The target is a lactonase family protein with this sequence: MAVSPDGRFVWTATRGEDVLSVFAVEGEGKELTPLTTVPCGGRWPRAITESDGVLYVANERSGDVTWFALDPGTGVPRRAGSVPVTAASCVAVG

The starting design is a 66-residue minibinder: SLHFAVTIDDDAPYRLVKRDGRVYVANDDEGDREMPSILAAIDYLADLVADAEREGRRVTVEFRFN

The two are predicted to dock like this:
Amino acid sequence: MAVSPDGRFVWTATRGEDVLSVFAVEGEGKELTPLTTVPCGGRWPRAITESDGVLYVANERSGDVTWFALDPGTGVPRRAGSVPVTAASCVAVG
Amino acid sequence: SLHFAVTIDDDAPYRLVKRDGRVYVANDDEGDREMPSILAAIDYLADLVADAEREGRRVTVEFRFN
């Protein structure tokens, strides 16, 4: 799970379905409202991390990292690129 | 912070570097190349991987958050 720096959005990844889900944080932080779902760009998203307006996804079974530019107003991720990696099992927090 | 480095064969690695609010692709042989954004820098590194793989060269990718 990743949370936007301003606390307005939450992103999750679902293995098997291989999608990213976007939620708006509402109800003074008490509720998550589902907004949209997009493909994660790979298979078996093991980890996701947000940094500097970019969402990175480590995809274990496809052996790559995919990344997405995040819309600052809507939180919607747009596919921006990928790179194959030998050990894409960890997009660890810093 | 993101650690992203690409090594082709036994050449000096290309590395993502953030310094003084600026973004570079650093390489000890070619020098540092200032990039207009993080996305431009990681695209540059990803293109190096794609080009090297297309040429049949050995590629090592390091990608992690500290």

The site is a largely hydrophobic stretch of the target's β-strands, built around Tyr56 and Trp67, with Thr49, Val54, Val65 and Val83 alongside. Loops add Asp52, Pro84 and Val85. The binder covers it with its first helix (Leu39, Ile42, Ala46, Val49), first strand (Leu2, Phe4) and fifth strand (Val61, Phe63, Phe65). All structures here are predicted, and effects on binding are computed from them rather than measured. Each round modifies the template, meaning the best design so far.

## Round 1: Ile42 to Phe

Predicted affinity for the Ile42 to Phe variant drops sharply. In the template, this helix residue rests against the target's Tyr56 and Trp67, whereas the variant cannot be placed reliably. An aromatic ring might seem a natural partner for those two, but there is probably too little room for it. Ile42 stays.

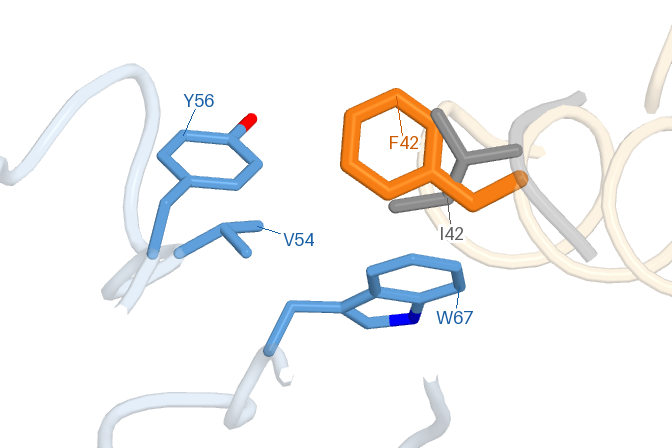
Ile42 to Phe, with the old side chain in gray, the new one in orange, and target residues Val54, Tyr56 and Trp67 in blue. In every panel, a dashed line is a polar contact in that particular model; the text follows the consensus of the predictions, so the two can differ.

## Round 2: Lys18 to Ile

In the models, Lys18 to Ile appears to compromise binding severely. Lys18, on the binder's second strand, forms a salt bridge with the target's Asp52. Isoleucine cannot do that, and no convincing complex emerges. Whether the cause is the missing charge or a disturbance of the binder itself is unclear. The lysine is kept.

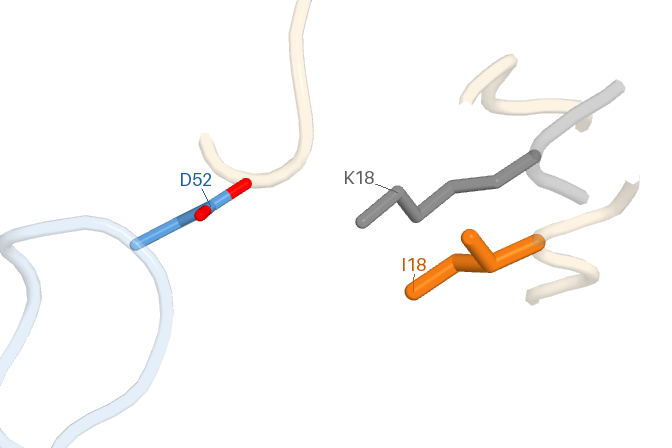
Lys18 to Ile beside the target's Asp52.

## Round 3: Phe65 to Asp

Phe65 to Asp, in the fifth strand, strongly disfavors predicted binding. The ring lies against the target's Thr49 and Tyr56, and without it the binder's position becomes uncertain. Aspartate offers little nonpolar surface and is costly to bury, which likely explains the loss. The template is unchanged.

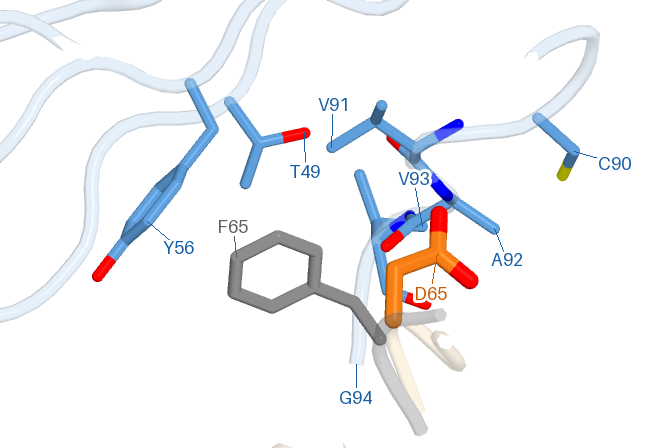
Phe65 to Asp laid onto the earlier design's pose, with target residues Thr49, Tyr56 and Cys90 through Gly94.

## Round 4: Phe4 to Trp

With Phe4 to Trp, modelled binding deteriorates greatly against the template. Phe4 reaches from the first strand to the target's Val83, while the variant has no dependable docking arrangement. Both side chains are aromatic, so the larger indole may simply not fit. Phe4 remains.

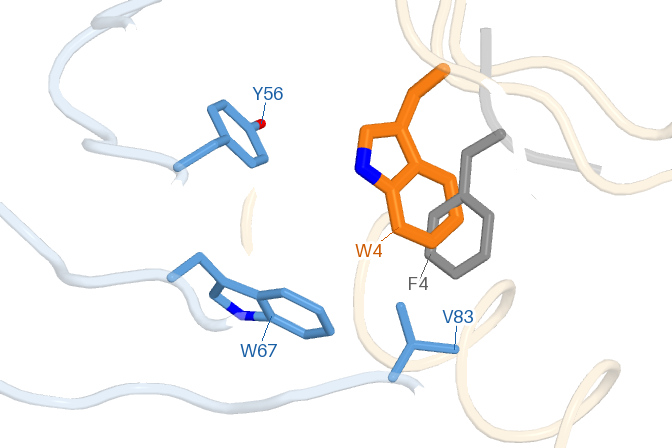
Phe4 to Trp near the target's Tyr56, Trp67 and Val83.

## Round 5: Ile42 to Val

Changing Ile42 to Val increases predicted affinity. The shorter side chain keeps its contact with the target's Trp67 and gives up Tyr56. Meanwhile, binder Phe4 reaches Trp67, and binder Phe63 gains a backbone hydrogen bond with target Cys90. Together with round 1, this suggests a tight spot where less bulk lets the surrounding interface settle. The variant becomes the template.

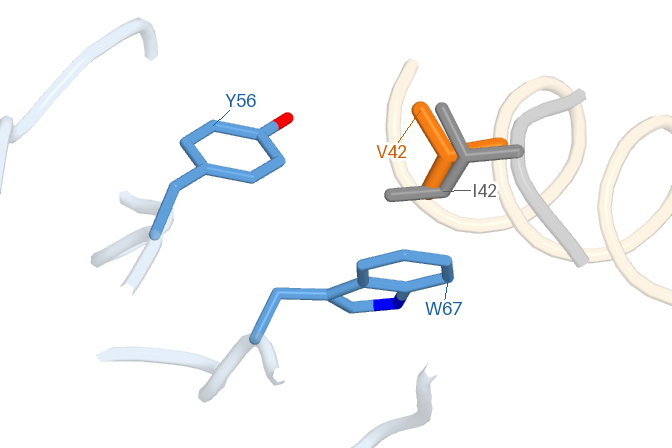
Ile42 to Val with the target's Tyr56 and Trp67.

## Round 6: Glu62 to Arg

Computed affinity for the Glu62 to Arg variant falls steeply. At this fifth-strand position, either side chain only grazes the target's Cys90, so the contacts do not explain why reversing the charge costs so much. Glu62 is retained.

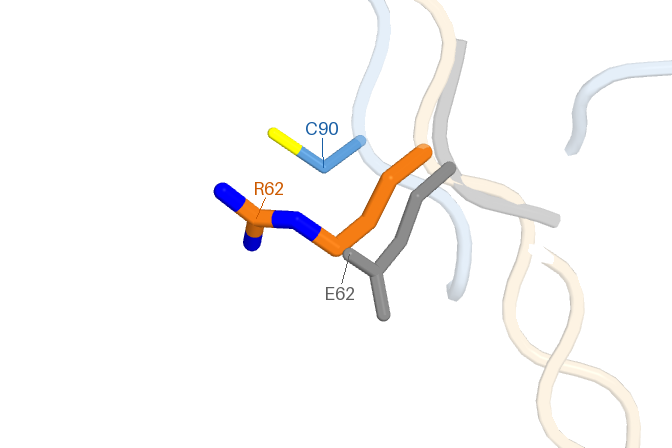
Glu62 to Arg near the target's Cys90.

## Round 7: Leu2 to Arg

Leu2 to Arg appears to weaken modelled binding drastically. Leu2, on the first strand, leans on the target's Tyr56, and the arginine variant finds no well-defined position. A charged group is presumably a poor substitute for nonpolar cover over that ring. The substitution is dropped.

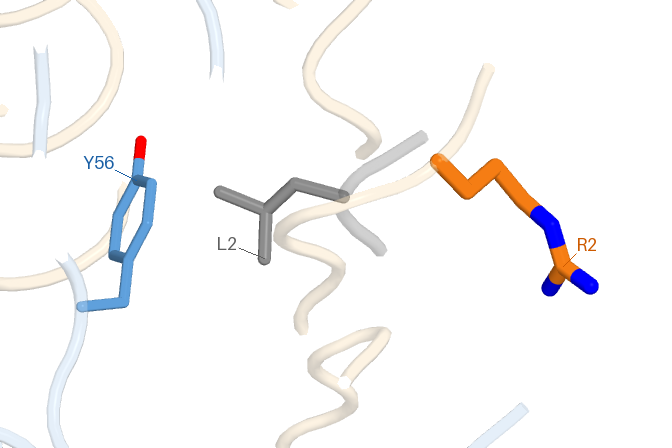
Leu2 to Arg beside the target's Tyr56.

## Round 8: Phe65 to Glu

Phe65 to Glu is predicted to disfavor binding heavily. In the current template, Phe65 touches the target's Thr49, Ser51, Tyr56 and Val93, and its backbone hydrogen-bonds to that of Ala92. Glutamate keeps only Thr49, and the bond from binder Phe63 to target Cys90 also goes. As with aspartate, an acid seems unable to replace the ring's packing, so Phe65 stays.

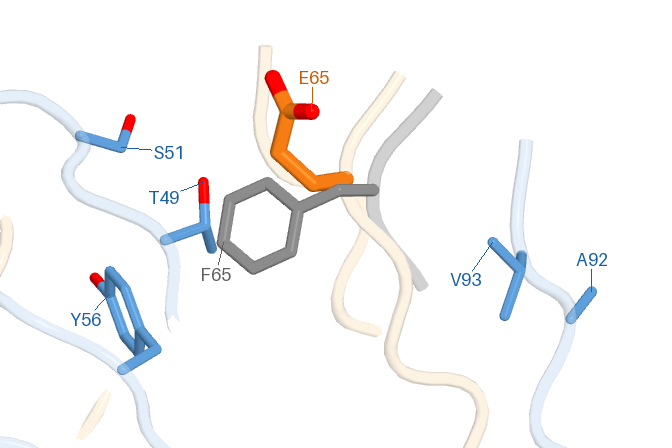
Phe65 to Glu with the target's Thr49, Ser51, Tyr56, Ala92 and Val93.

## Round 9: Ala46 to Val

Changing Ala46 to Val greatly decreases predicted affinity. This helix alanine sits against the target's Trp67, and valine reaches Val83 as well. Other contacts form elsewhere, but binder Phe4 loses target Trp67 and binder Val49 loses target Pro84. The extra bulk may shift the helix, and β-branched residues also suit helices less well than alanine does. Ala46 is kept.

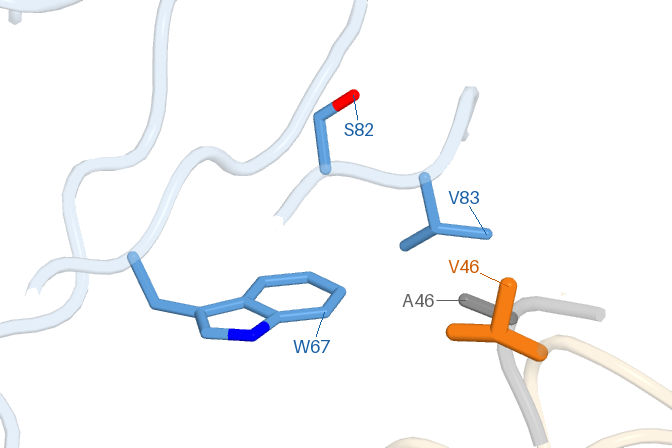
Ala46 to Val with the target's Trp67, Ser82 and Val83.

## Round 10: Phe63 to Lys

Expected affinity for the Phe63 to Lys variant plunges. Phe63 sets its ring against the target's Tyr56 and Val65 while its backbone pairs with Cys90 and Val91. With lysine, no trustworthy complex is predicted. The backbone could in principle still pair, so exchanging the ring for a charge is the likelier problem. The template stands.

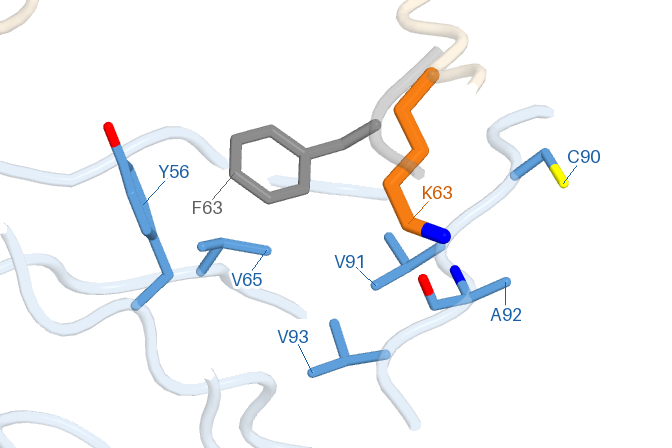
Phe63 to Lys laid onto the earlier design's pose, with target residues Tyr56, Val65 and Cys90 through Val93.

## Round 11: Ala46 to Gln

In the predictions, Ala46 to Gln appears to compromise binding badly. Glutamine retains the target's Trp67, extends to Gly81, Ser82 and Val83, and hydrogen-bonds to the Ser82 backbone. Those added contacts do not explain the loss. Since valine also fares poorly, the helix probably needs a very small residue here, and alanine stays.

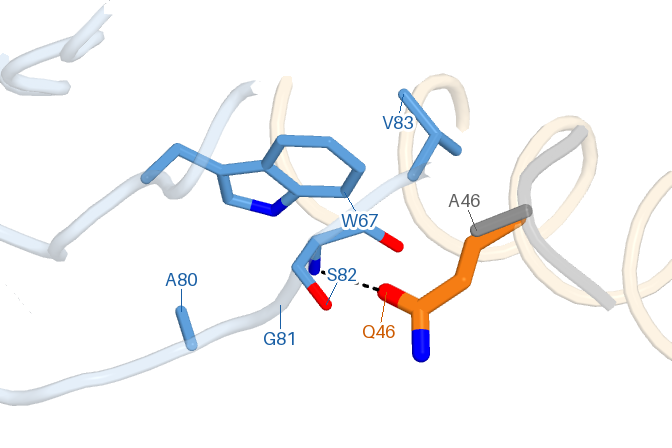
Ala46 to Gln with the target's Trp67 and Ala80 through Val83.

## Round 12: Leu39 to Arg

Leu39 to Arg, in the first helix, favors predicted binding. Arginine lies against the target's Val54 as leucine does, plausibly using its aliphatic stem while its charge stays solvated. Binder Val42, Thr60 and Val61 gain contacts with target Tyr56, Thr86 and Pro84, respectively.

In exchange, binder Phe4 leaves Trp67, Phe63 loses its bond to Cys90, and Lys18 loses its salt bridge to Asp52, which therefore seems dispensable here. The benefit may come from this wider resettling. Arg39 joins Val42 in the template.

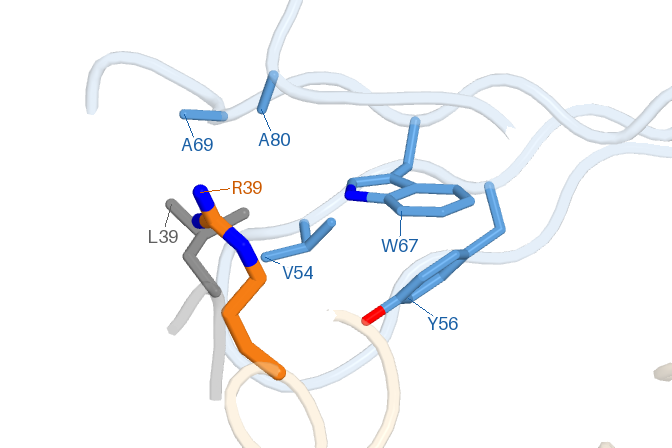
Leu39 to Arg with the target's Val54, Tyr56, Trp67, Ala69 and Ala80.

## Round 13: Leu2 to Met and Ile38 to Gln

With Leu2 to Met and Ile38 to Gln together, modelled binding improves over the template. Methionine preserves the contact with the target's Tyr56. On the helix, Ile38 only brushes target Ser51, Asp52 and Tyr56, whereas glutamine hydrogen-bonds to Ser51. Binder Arg64 loses contact with target Val91. The new bond at this polar edge is an attractive explanation, but neither substitution is tested alone. Both are carried forward.

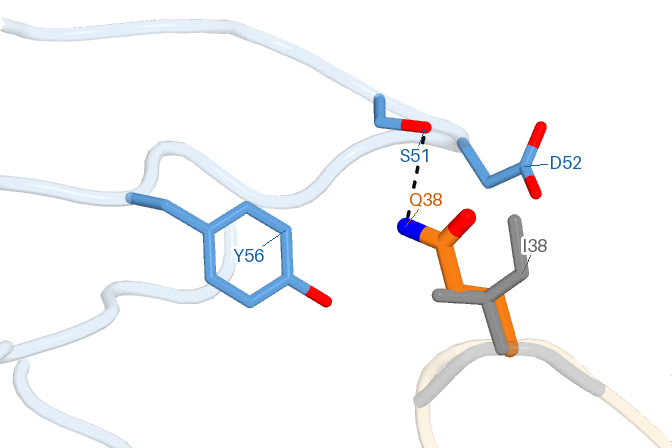
Ile38 to Gln with the target's Ser51, Asp52 and Tyr56.

## Round 14: Val49 to Leu and Phe65 to Asp

Introducing Val49 to Leu and Phe65 to Asp sharply decreases predicted affinity. In the template, helix residue Val49 meets the target's Val83 and Pro84, and Phe65 now nestles among Ala47, Ile48, Thr49, Tyr56, Val57, Ala58 and Val65. The variant cannot be docked with any certainty. Round 3 makes aspartate the main suspect, leaving leucine's effect unknown. Neither is kept.

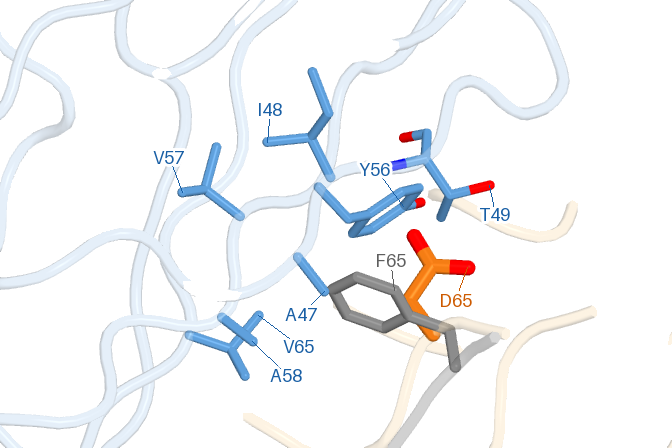
Phe65 to Asp laid onto the earlier design's pose, with target residues Ala47 through Thr49, Tyr56 through Ala58, and Val65.

## Round 15: Phe65 to Ile

Predicted affinity for the Phe65 to Ile variant goes down. Isoleucine holds the target's Thr49, Tyr56, Val57 and Ala58 but misses Ala47, Ile48 and Val65, and binder Val61 loses target Val83. The penalty is milder than with the acids, suggesting that hydrophobicity helps but the ring's reach matters too. Phe65 remains.

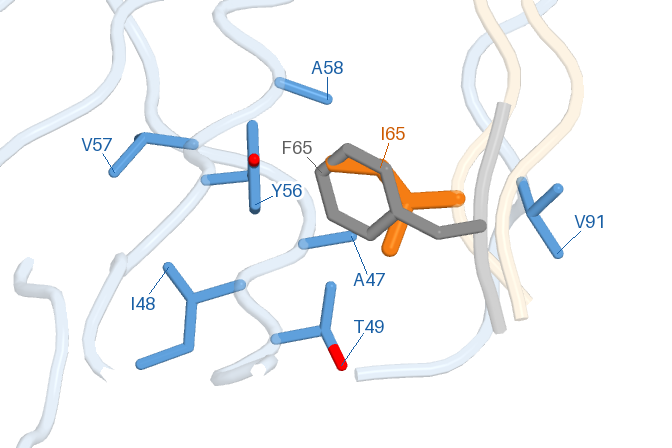
Phe65 to Ile with the target's Ala47 through Thr49, Tyr56 through Ala58, and Val91.

## Round 16: Val61 to Gly

Val61 to Gly appears to undermine computed binding severely. This fifth-strand valine covers the target's Val83, Pro84 and Val85, and its backbone hydrogen-bonds to Thr86 and Ser89. Glycine bonds to Pro84 and Ser89 but supplies no side-chain packing, and it probably loosens the strand. Binder Val49, Thr60 and Phe63 also lose contacts. New packing by Phe4 and the return of the Lys18 salt bridge do not compensate, so Val61 stays.

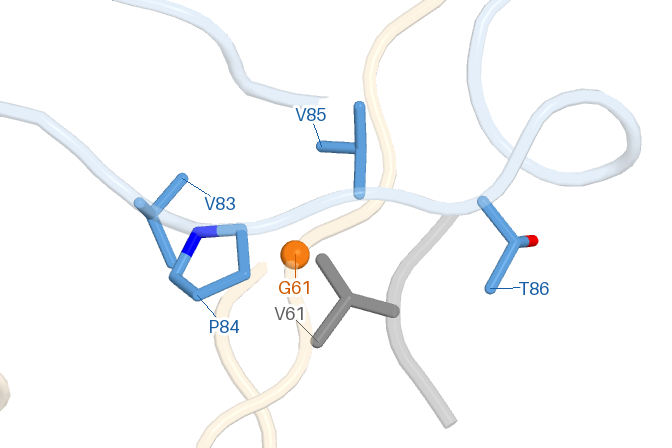
Val61 to Gly with the target's Val83, Pro84, Val85 and Thr86.

## The final design

The best design overall comes from round 13: SMHFAVTIDDDAPYRLVKRDGRVYVANDDEGDREMPSQRAAVDYLADLVADAEREGRRVTVEFRFN

It carries Leu2 to Met, Ile38 to Gln, Leu39 to Arg and Ile42 to Val. Its predicted binding is far better than that of the starting design, and its interface is modelled with confidence.

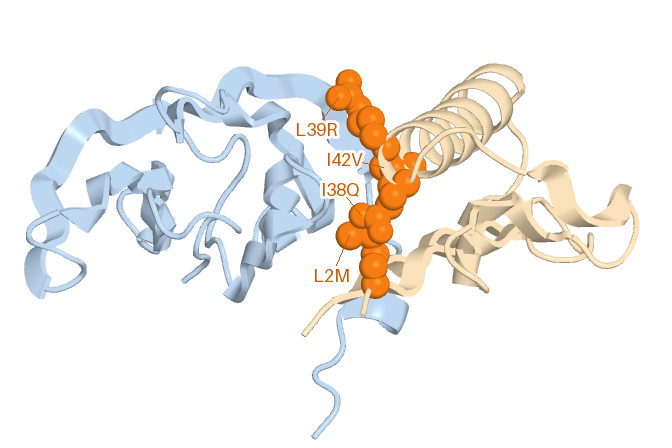
The final complex, with the target in pale blue, the binder in pale orange, and side chains that differ from the start as orange spheres.

## What this target wants

The predictions favor a hydrophobic face on the binder's fifth strand: Val61 over the target's Val83 to Val85, Phe63 against Tyr56 and Trp67, and Phe65 reaching Ala47 and its neighbors. Backbone hydrogen bonds support this strand, although their partners shift between templates.

On the binder's helix, they favor small residues facing the target's Trp67, namely Val42 and Ala46. Longer polar side chains fit at 38 and 39, with glutamine near target Ser51 and arginine against Val54. The first strand does well with leucine or methionine at 2 and phenylalanine at 4.

The models argue against the charges tried at binder positions 2, 63 and 65, extra bulk at 4, 42 and 46, and smaller side chains at 61 and 65. They also favor keeping Lys18 and Glu62, for reasons the contacts leave unresolved.